Q: A proline in a loop of the target, a nucleotidyltransferase family protein from Actinomycetes, sits among the side chains of a nanobody binder.

The target is: MNLDEQPLFRSLASLDLPADDFIIAGSGPMLAHGIRSTLGDLDVVARGAAWDKALTLGTPSPAPLGYVDHIVLHSGEIEILDGWFDYDADKVIDEFEIFCGIRFAPLGKVLEWKKRLDREKDREDIEAINRYMNDGN

The starting nanobody is: QVQLQESGGGLVQPGGSLRLSCAASGFTDGDSILSWVRQAPGEGREWVSSIILDNGKTYYADSVKGRFTIARDNVKNTLYLLMDSLKSDDTAVYYCARYPGNDRGYSWGQGTQVTVSS

Co-folded model of the target and the binder:
Amino acid sequence: MNLDEQPLFRSLASLDLPADDFIIAGSGPMLAHGIRSTLGDLDVVARGAAWDKALTLGTPSPAPLGYVDHIVLHSGEIEILDGWFDYDADKVIDEFEIFCGIRFAPLGKVLEWKKRLDREKDREDIEAINRYMNDGN
Amino acid sequence: QVQLQESGGGLVQPGGSLRLSCAASGFTDGDSILSWVRQAPGEGREWVSSIILDNGKTYYADSVKGRFTIARDNVKNTLYLLMDSLKSDDTAVYYCARYPGNDRGYSWGQGTQVTVSS
């Protein structure tokens, strides 16, 4: 199945965000690589015009793990954040891989972030990412 | 449904201490995040602290780090914010919040007023 045929990515595309001003973080890169077959939501880190567009679509509030604001859209399916924890937002957005014209965080960064959070579900994802990368991917 | 009720606010002198409580009811386990957020008059909401229920990891805004402590009592299903070395800048309504909340986004409490004044 093509990534752009996934319901979450059709929902993302409907927001018409400027492509150079956002990146898919969180678990989204695992879906792009085929490590996961489904996701419940997308975490979108946005700056500049993409964040300005998000402000027309929803109301910002403090993100649950702090540091940044977020806008939650489509019943929680899409979360748009104006940064990513206490990281430099521009560095996060500008270090990427492209799938279907969309910036995705590299798996090495996803691994770093999940190790920082270290929830049970993050440890499961860490194992899956490591297996994928160890198989020459 | 998650319901949240804050208490423990009040008037204190600079340098004083308070303990805020948040009684939680409904579903409060799993990968839930409990947070304290404050709002001073005429300002936006400011994140203060969070705790991840799964692993107990805590996070603090720079403005409160070293002075405030977030803690959870699993038996009583109660979230605390222990506030030491209070400053006038800490004056705000303090909200307890849970993510994910009811339906989507956050579930919020009604808030408790903290006033730091000489």

How do they meet?

A: That proline, target Pro64, and its neighbours rest against the binder's framework and all three CDR loops. A second target stretch, Arg116 to Lys121, mainly meets CDR2. Numbering is sequential along each chain, following no antibody scheme. All structures and outcomes here are computed predictions, not experimental results. Each design is compared with its parent, the best design so far.

Q: Binder Asn55 hydrogen-bonds to the backbone of target Leu117 and Asp118. Is histidine in place of Asn55 deleterious to binding?

A: Yes, it is predicted to be deleterious. Histidine keeps the bond to Leu117 but only leans against Asp118. Its ring probably fits this backbone less well than the compact amide.

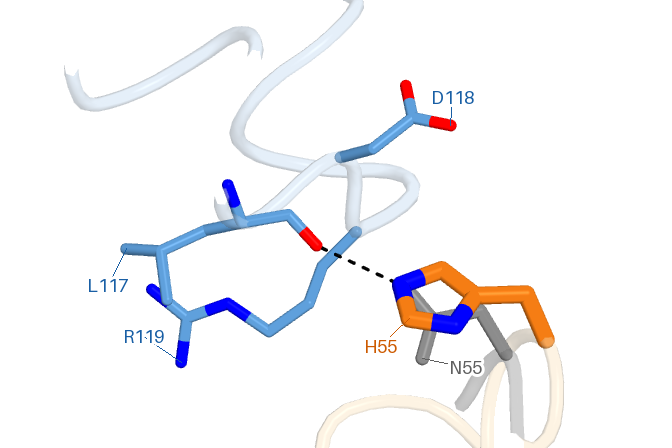
Histidine (orange) in place of binder Asn55 (gray), with target Leu117, Asp118 and Arg119 in blue. Each close-up shows one of several predicted models, with close polar atoms joined by dashes; the text counts only contacts that most of the models share.

Q: Binder Ser50 hydrogen-bonds to the backbone of target Pro64. Does phenylalanine in its place compromise binding relative to the parent?

A: Yes, it compromises predicted binding. The ring touches target Leu65 and Gly66, but the bond to Pro64 goes, as does the one from binder Ser35. The extra bulk seems to displace the target loop.

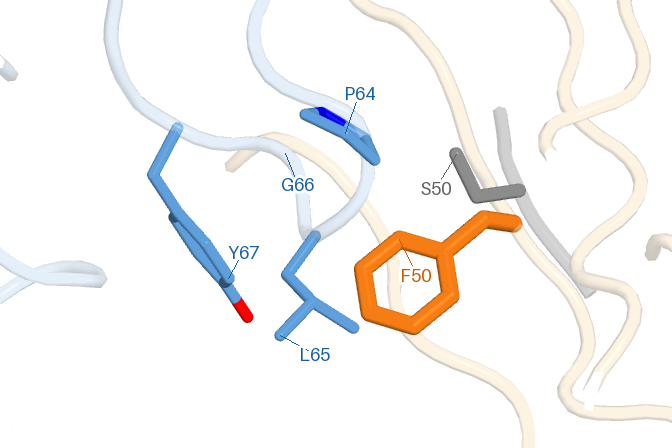
Phenylalanine in place of binder Ser50, with target Pro64 to Tyr67.

Q: Does tyrosine in place of binder Asn55, the partner of target Leu117 and Asp118, push affinity up or down?

A: Far down, in the prediction. No reliable bound arrangement emerges, so new contacts cannot be read. Taken with histidine, this suggests that larger rings fit progressively worse here.

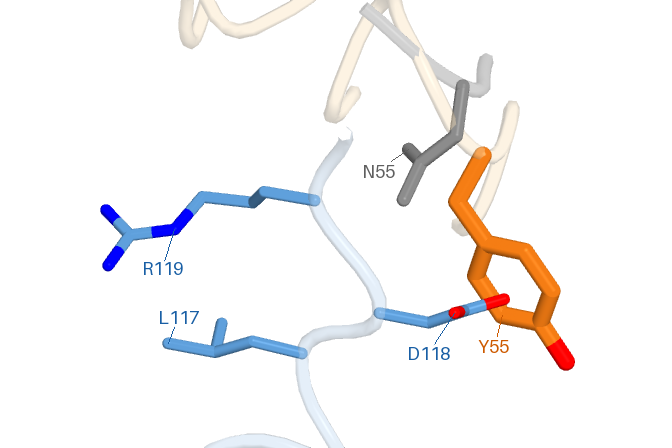
Tyrosine in place of binder Asn55, with target Leu117 to Arg119.

Q: Binder Asp54 lies against target Arg119 and hydrogen-bonds to the backbone of Glu120. In what direction, if any, would lysine in its place move binding?

A: Downward, as modelled. Lysine forms a salt bridge with Glu120 but gives up both original contacts. A positive charge may be unwelcome so near Arg119.

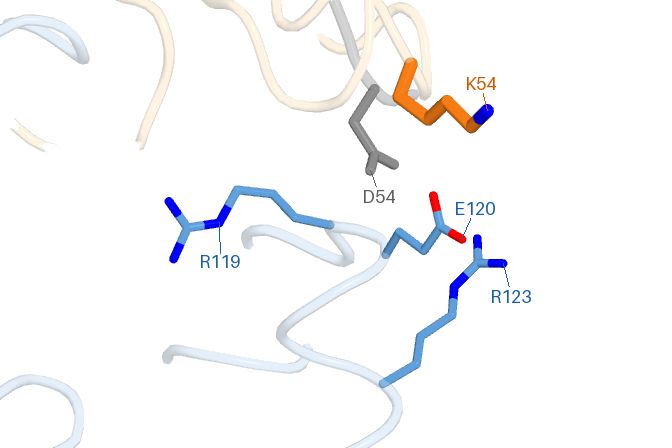
Lysine in place of binder Asp54, with target Arg119, Glu120 and Arg123.

Q: Binder Asp31 forms a salt bridge with target Lys121. Is glutamate in place of Asp31 deleterious?

A: No, it is predicted to be about neutral, and the parent stays. Glutamate only grazes Lys121, so the original bridge probably contributes little.

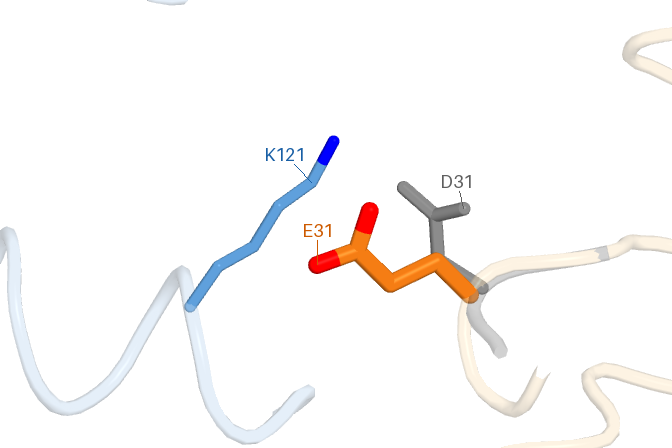
Glutamate in place of binder Asp31, with target Lys121.

Q: Does asparagine in place of binder Asp54, beside target Arg119 and Glu120, compromise binding?

A: Yes, computed binding suffers. Asparagine just brushes target Asp118 to Glu120, and new contacts from binder Asp31 do not compensate. Since asparagine has nearly the same shape, aspartate's negative charge seems to matter, which also fits the lysine result.

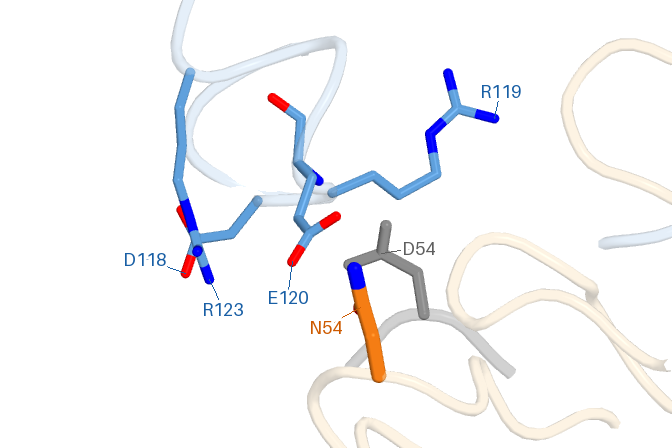
Asparagine in place of binder Asp54, with target Asp118 to Glu120 and Arg123.

Q: Binder Tyr99 rests on target Pro64 and His70. In your opinion, does methionine in its place push affinity up or down?

A: Down, by prediction. Methionine still reaches Pro64 but misses His70. A flat aromatic face probably spans those rings better than a flexible chain.

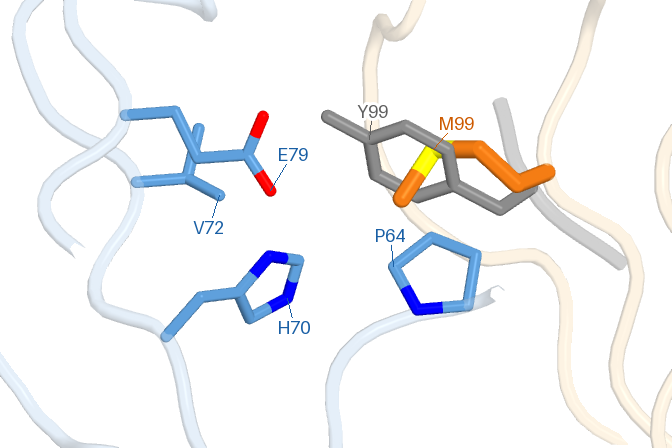
Methionine in place of binder Tyr99, with target Pro64, His70, Val72 and Glu79.

Q: Binder Ile52 touches target Leu65 and Arg119, while binder Asp54 meets Arg119 and Glu120. Binder Tyr106 rests on target Pro64 and bonds to the backbone of Pro62 and Ala63. Which way, if any, would binding move with glutamate in place of Ile52, tyrosine in place of Asp54 and tryptophan in place of Tyr106?

A: Steeply downward, as modelled. Glutamate keeps only Leu65, tyrosine lies against Arg119 and Glu120 without the backbone bond, and tryptophan trades the Ala63 bond for one to target His70. Binder Ser35 and Asn55 also lose backbone bonds. No single change can be blamed.

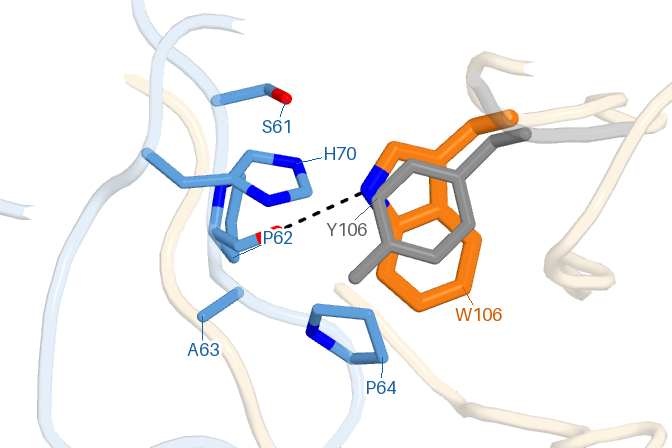
Tryptophan in place of binder Tyr106, with target Ser61 to Pro64 and His70.

Q: Is tyrosine in place of binder Ser50, which bonds to target Pro64, deleterious?

A: Yes, severely so in the prediction, which finds no dependable placement for the binder. As with phenylalanine, there is probably too little room for a ring.

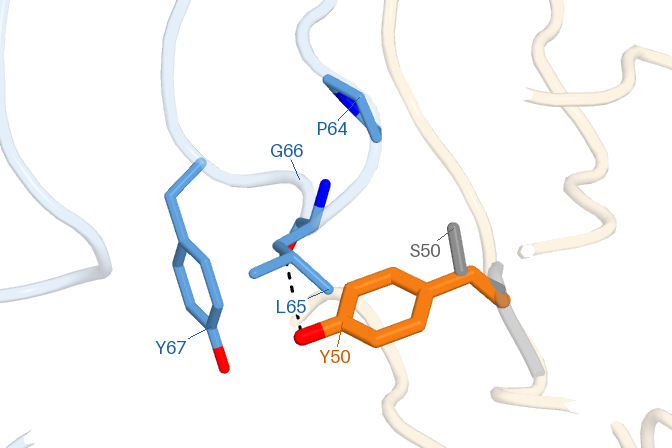
Tyrosine in place of binder Ser50, with target Pro64 to Tyr67.

Q: Suppose the binder combines glutamate in place of Asp31 with tyrosines in place of Ser50 and Asn55. The originals contact target Lys121, Pro64, and Leu117 with Asp118, respectively. Does that compromise binding?

A: Yes, predicted binding is far worse, and the complex is too uncertain to describe. Each tyrosine does similar harm alone, so they are the likely cause.

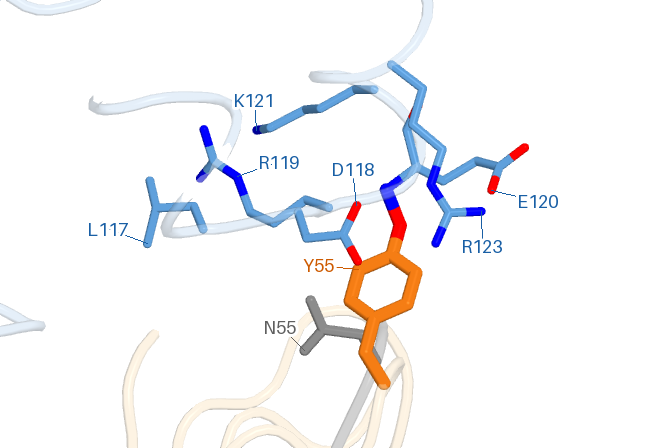
Tyrosine in place of binder Asn55 in the combined design, with target Leu117 to Lys121 and Arg123.

Q: Does glutamate in place of binder Tyr99, against target Pro64 and His70, push affinity up or down?

A: Predicted affinity falls sharply. Glutamate retains only Pro64, and binder Tyr106 gains contact with His70 while losing its bond to target Ala63. Placing a charge against proline probably adds to the cost of removing the ring.

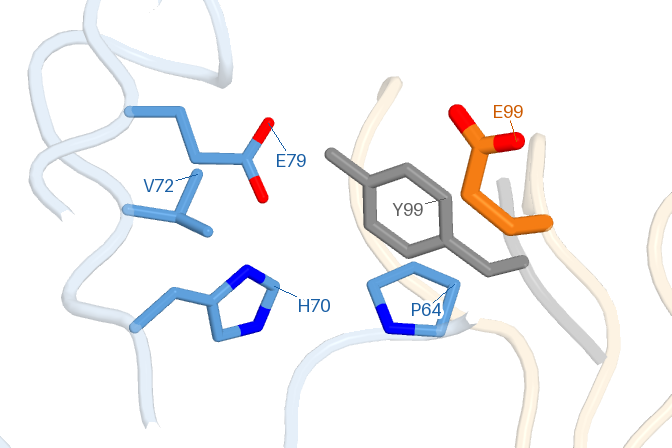
Glutamate in place of binder Tyr99, with target Pro64, His70, Val72 and Glu79.

Q: Another design puts isoleucine in place of binder Thr28, tryptophan in place of Tyr99 and aspartate in place of Gly101. Only Tyr99 has steady target contacts, with Pro64 and His70. In what direction, if any, would binding move?

A: Upward, by prediction, and this becomes the parent. Tryptophan keeps those contacts and reaches target Val72. Aspartate forms a salt bridge with target Lys121, against which binder Asp31 stops packing, and isoleucine makes no lasting contact. The broader ring and the new charge pair are both plausible contributors, but neither is tested alone.

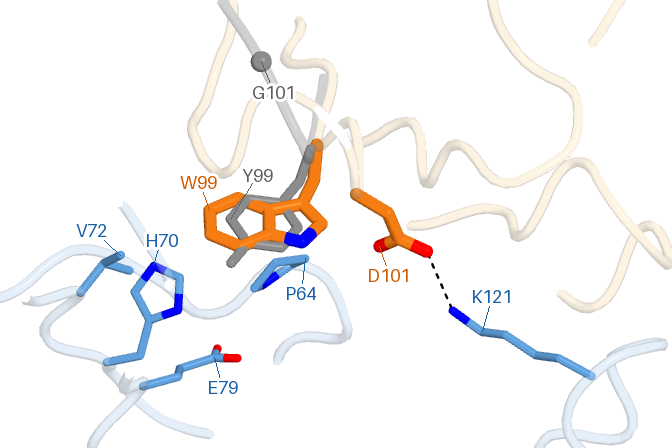
Tryptophan and aspartate in place of binder Tyr99 and Gly101, with target Pro64, His70, Val72 and Lys121.

Q: Binder Gly105 has no regular contact with the target. Is histidine in its place deleterious?

A: No, it is predicted to be advantageous, and it is carried forward. Histidine has no regular contact either, but neighbouring binder Arg104 gains salt bridges with target Asp43 and Glu79. Replacing a flexible glycine may settle CDR3 into a shape that presents the arginine.

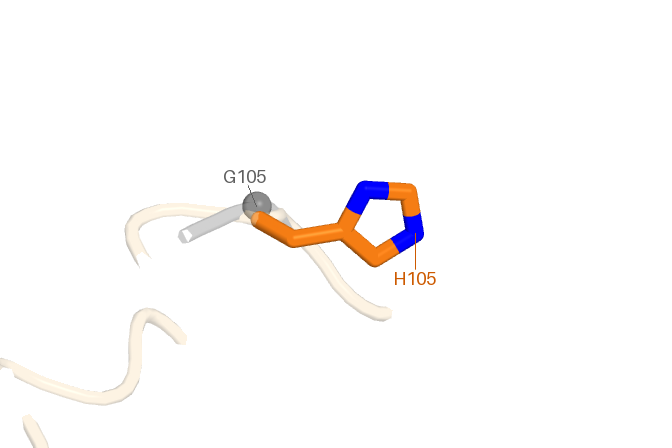
Histidine in place of binder Gly105, with no target residue close enough to draw.

Q: Binder Lys57 hydrogen-bonds to the backbone of target Arg116. Does tryptophan in its place compromise binding relative to this parent?

A: Yes, greatly, as modelled. The ring lies along target Arg116 to Asp118, and binder Tyr59 picks up a backbone bond to Arg116. Those gains apparently cannot replace lysine's own bond, or perhaps its positive charge near Asp118.

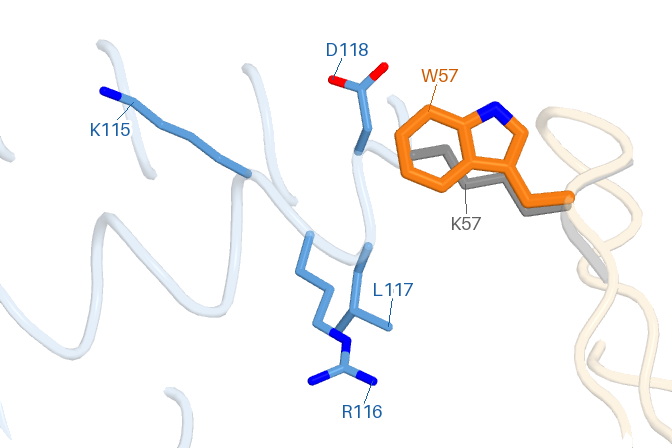
Tryptophan in place of binder Lys57, with target Lys115 to Asp118.

Q: Binder Pro100 makes no lasting target contact. What is your view of aspartate in its place: affinity up or down?

A: Up, in the prediction, making this the new parent. Aspartate finds no steady partner either, so the contacts do not explain the gain.

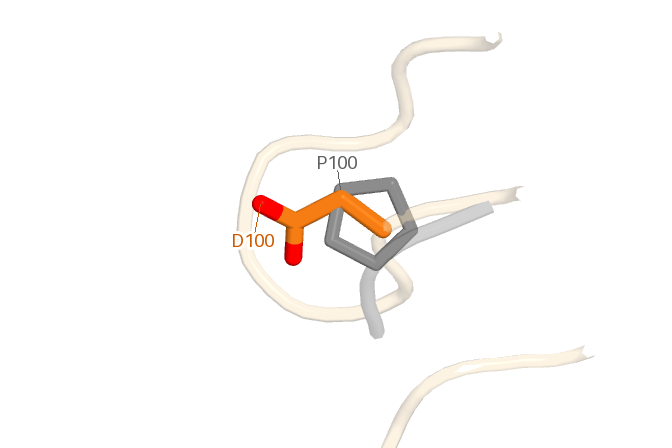
Aspartate in place of binder Pro100, with no target residue close enough to draw.

Q: Binder Arg104 now forms salt bridges with target Asp41, Asp43 and Glu79 and touches Gly76. Binder Ser50 and Asn55 still bond to the target backbone. Where, if anywhere, would binding move with threonines in place of Ser50 and Arg104 and tyrosine in place of Asn55?

A: Far downward, as computed. Binder Thr50 preserves the bond to target Pro64, but the tyrosine leaves target Leu117 and Asp118 for Arg123, and binder Thr104 only skims target Ser75. Losing the salt bridges probably hurts, though that tyrosine is very damaging alone in the starting design, so the shares are unclear.

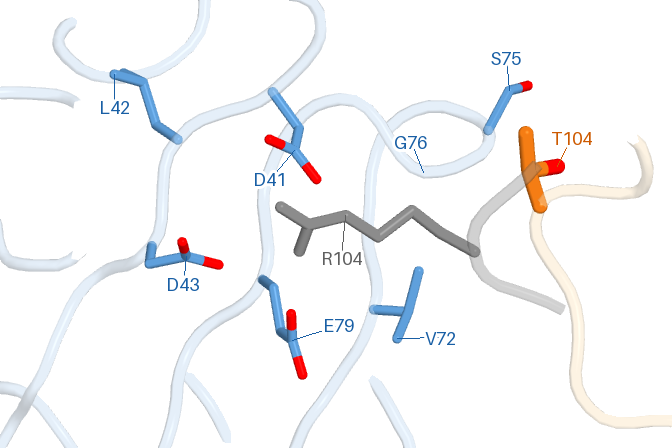
Threonine in place of binder Arg104, with target Asp41, Asp43, Ser75, Gly76 and Glu79.

Q: Binder Tyr59 touches target Leu65, binder Asp103 brushes target Ser75 and Gly76, and binder Tyr106 holds target Pro62 and Pro64. Is it deleterious to put tryptophan in place of Tyr59, glutamine in place of Asp103 and proline in place of Tyr106?

A: Yes, the predicted loss is large. Tryptophan touches target Leu65, Tyr67 and Arg116, glutamine scarcely meets target Pro64 and His70, and proline has no steady contact. Binder Val37, Trp99 and Asp101 also lose contacts, with target Pro62, Val72 and Arg119 respectively. Proline may distort CDR3, but its effect is not isolated.

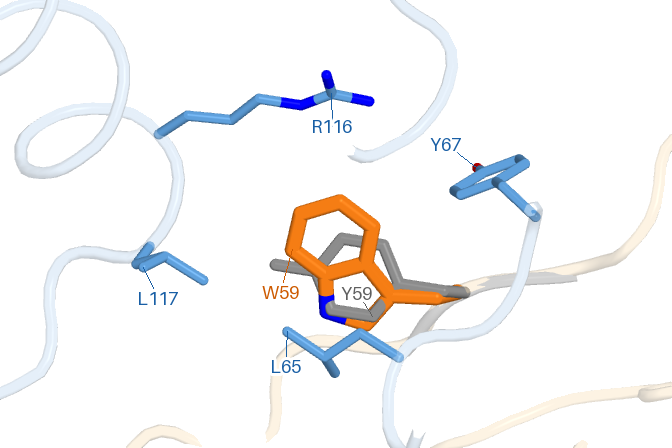
Tryptophan in place of binder Tyr59, with target Leu65, Tyr67, Arg116 and Leu117.

Q: Which design is best overall?

A: The one carrying Ile28, Trp99, Asp100, Asp101 and His105. It is predicted to bind far better than the start, with a confidently modelled interface.

Its sequence is: QVQLQESGGGLVQPGGSLRLSCAASGFIDGDSILSWVRQAPGEGREWVSSIILDNGKTYYADSVKGRFTIARDNVKNTLYLLMDSLKSDDTAVYYCARWDDNDRHYSWGQGTQVTVSS

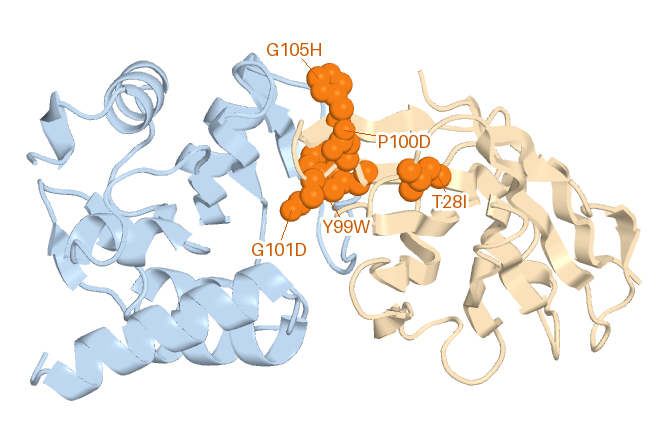
The final complex, with the target pale blue, the binder pale orange and the changed side chains as orange spheres.

Q: What does this target want from a binder?

A: Around target Pro64, the predictions favor an aromatic ring at binder position 99, with Tyr106 alongside and small hydrogen-bonding side chains at 35 and 50. Binder Ile33, Trp47, Ile52 and Tyr59 cover the adjacent target Leu65.

Along target Arg116 to Glu120, they favor keeping binder Asp54, Asn55 and Lys57, whose polar groups bond to the backbone. The best design also matches charges, setting binder Asp101 against target Arg119 and Lys121, and binder Arg104 against target Asp41, Asp43 and Glu79. Binder Asp100 and His105 are favored even without steady contact.

The predictions argue against rings at binder positions 50, 55 and 57, against removing the negative charge at 54, and against a flexible or acidic chain at 99. Extra bulk appears to be a poor trade for a well-placed hydrogen bond to this target's backbone.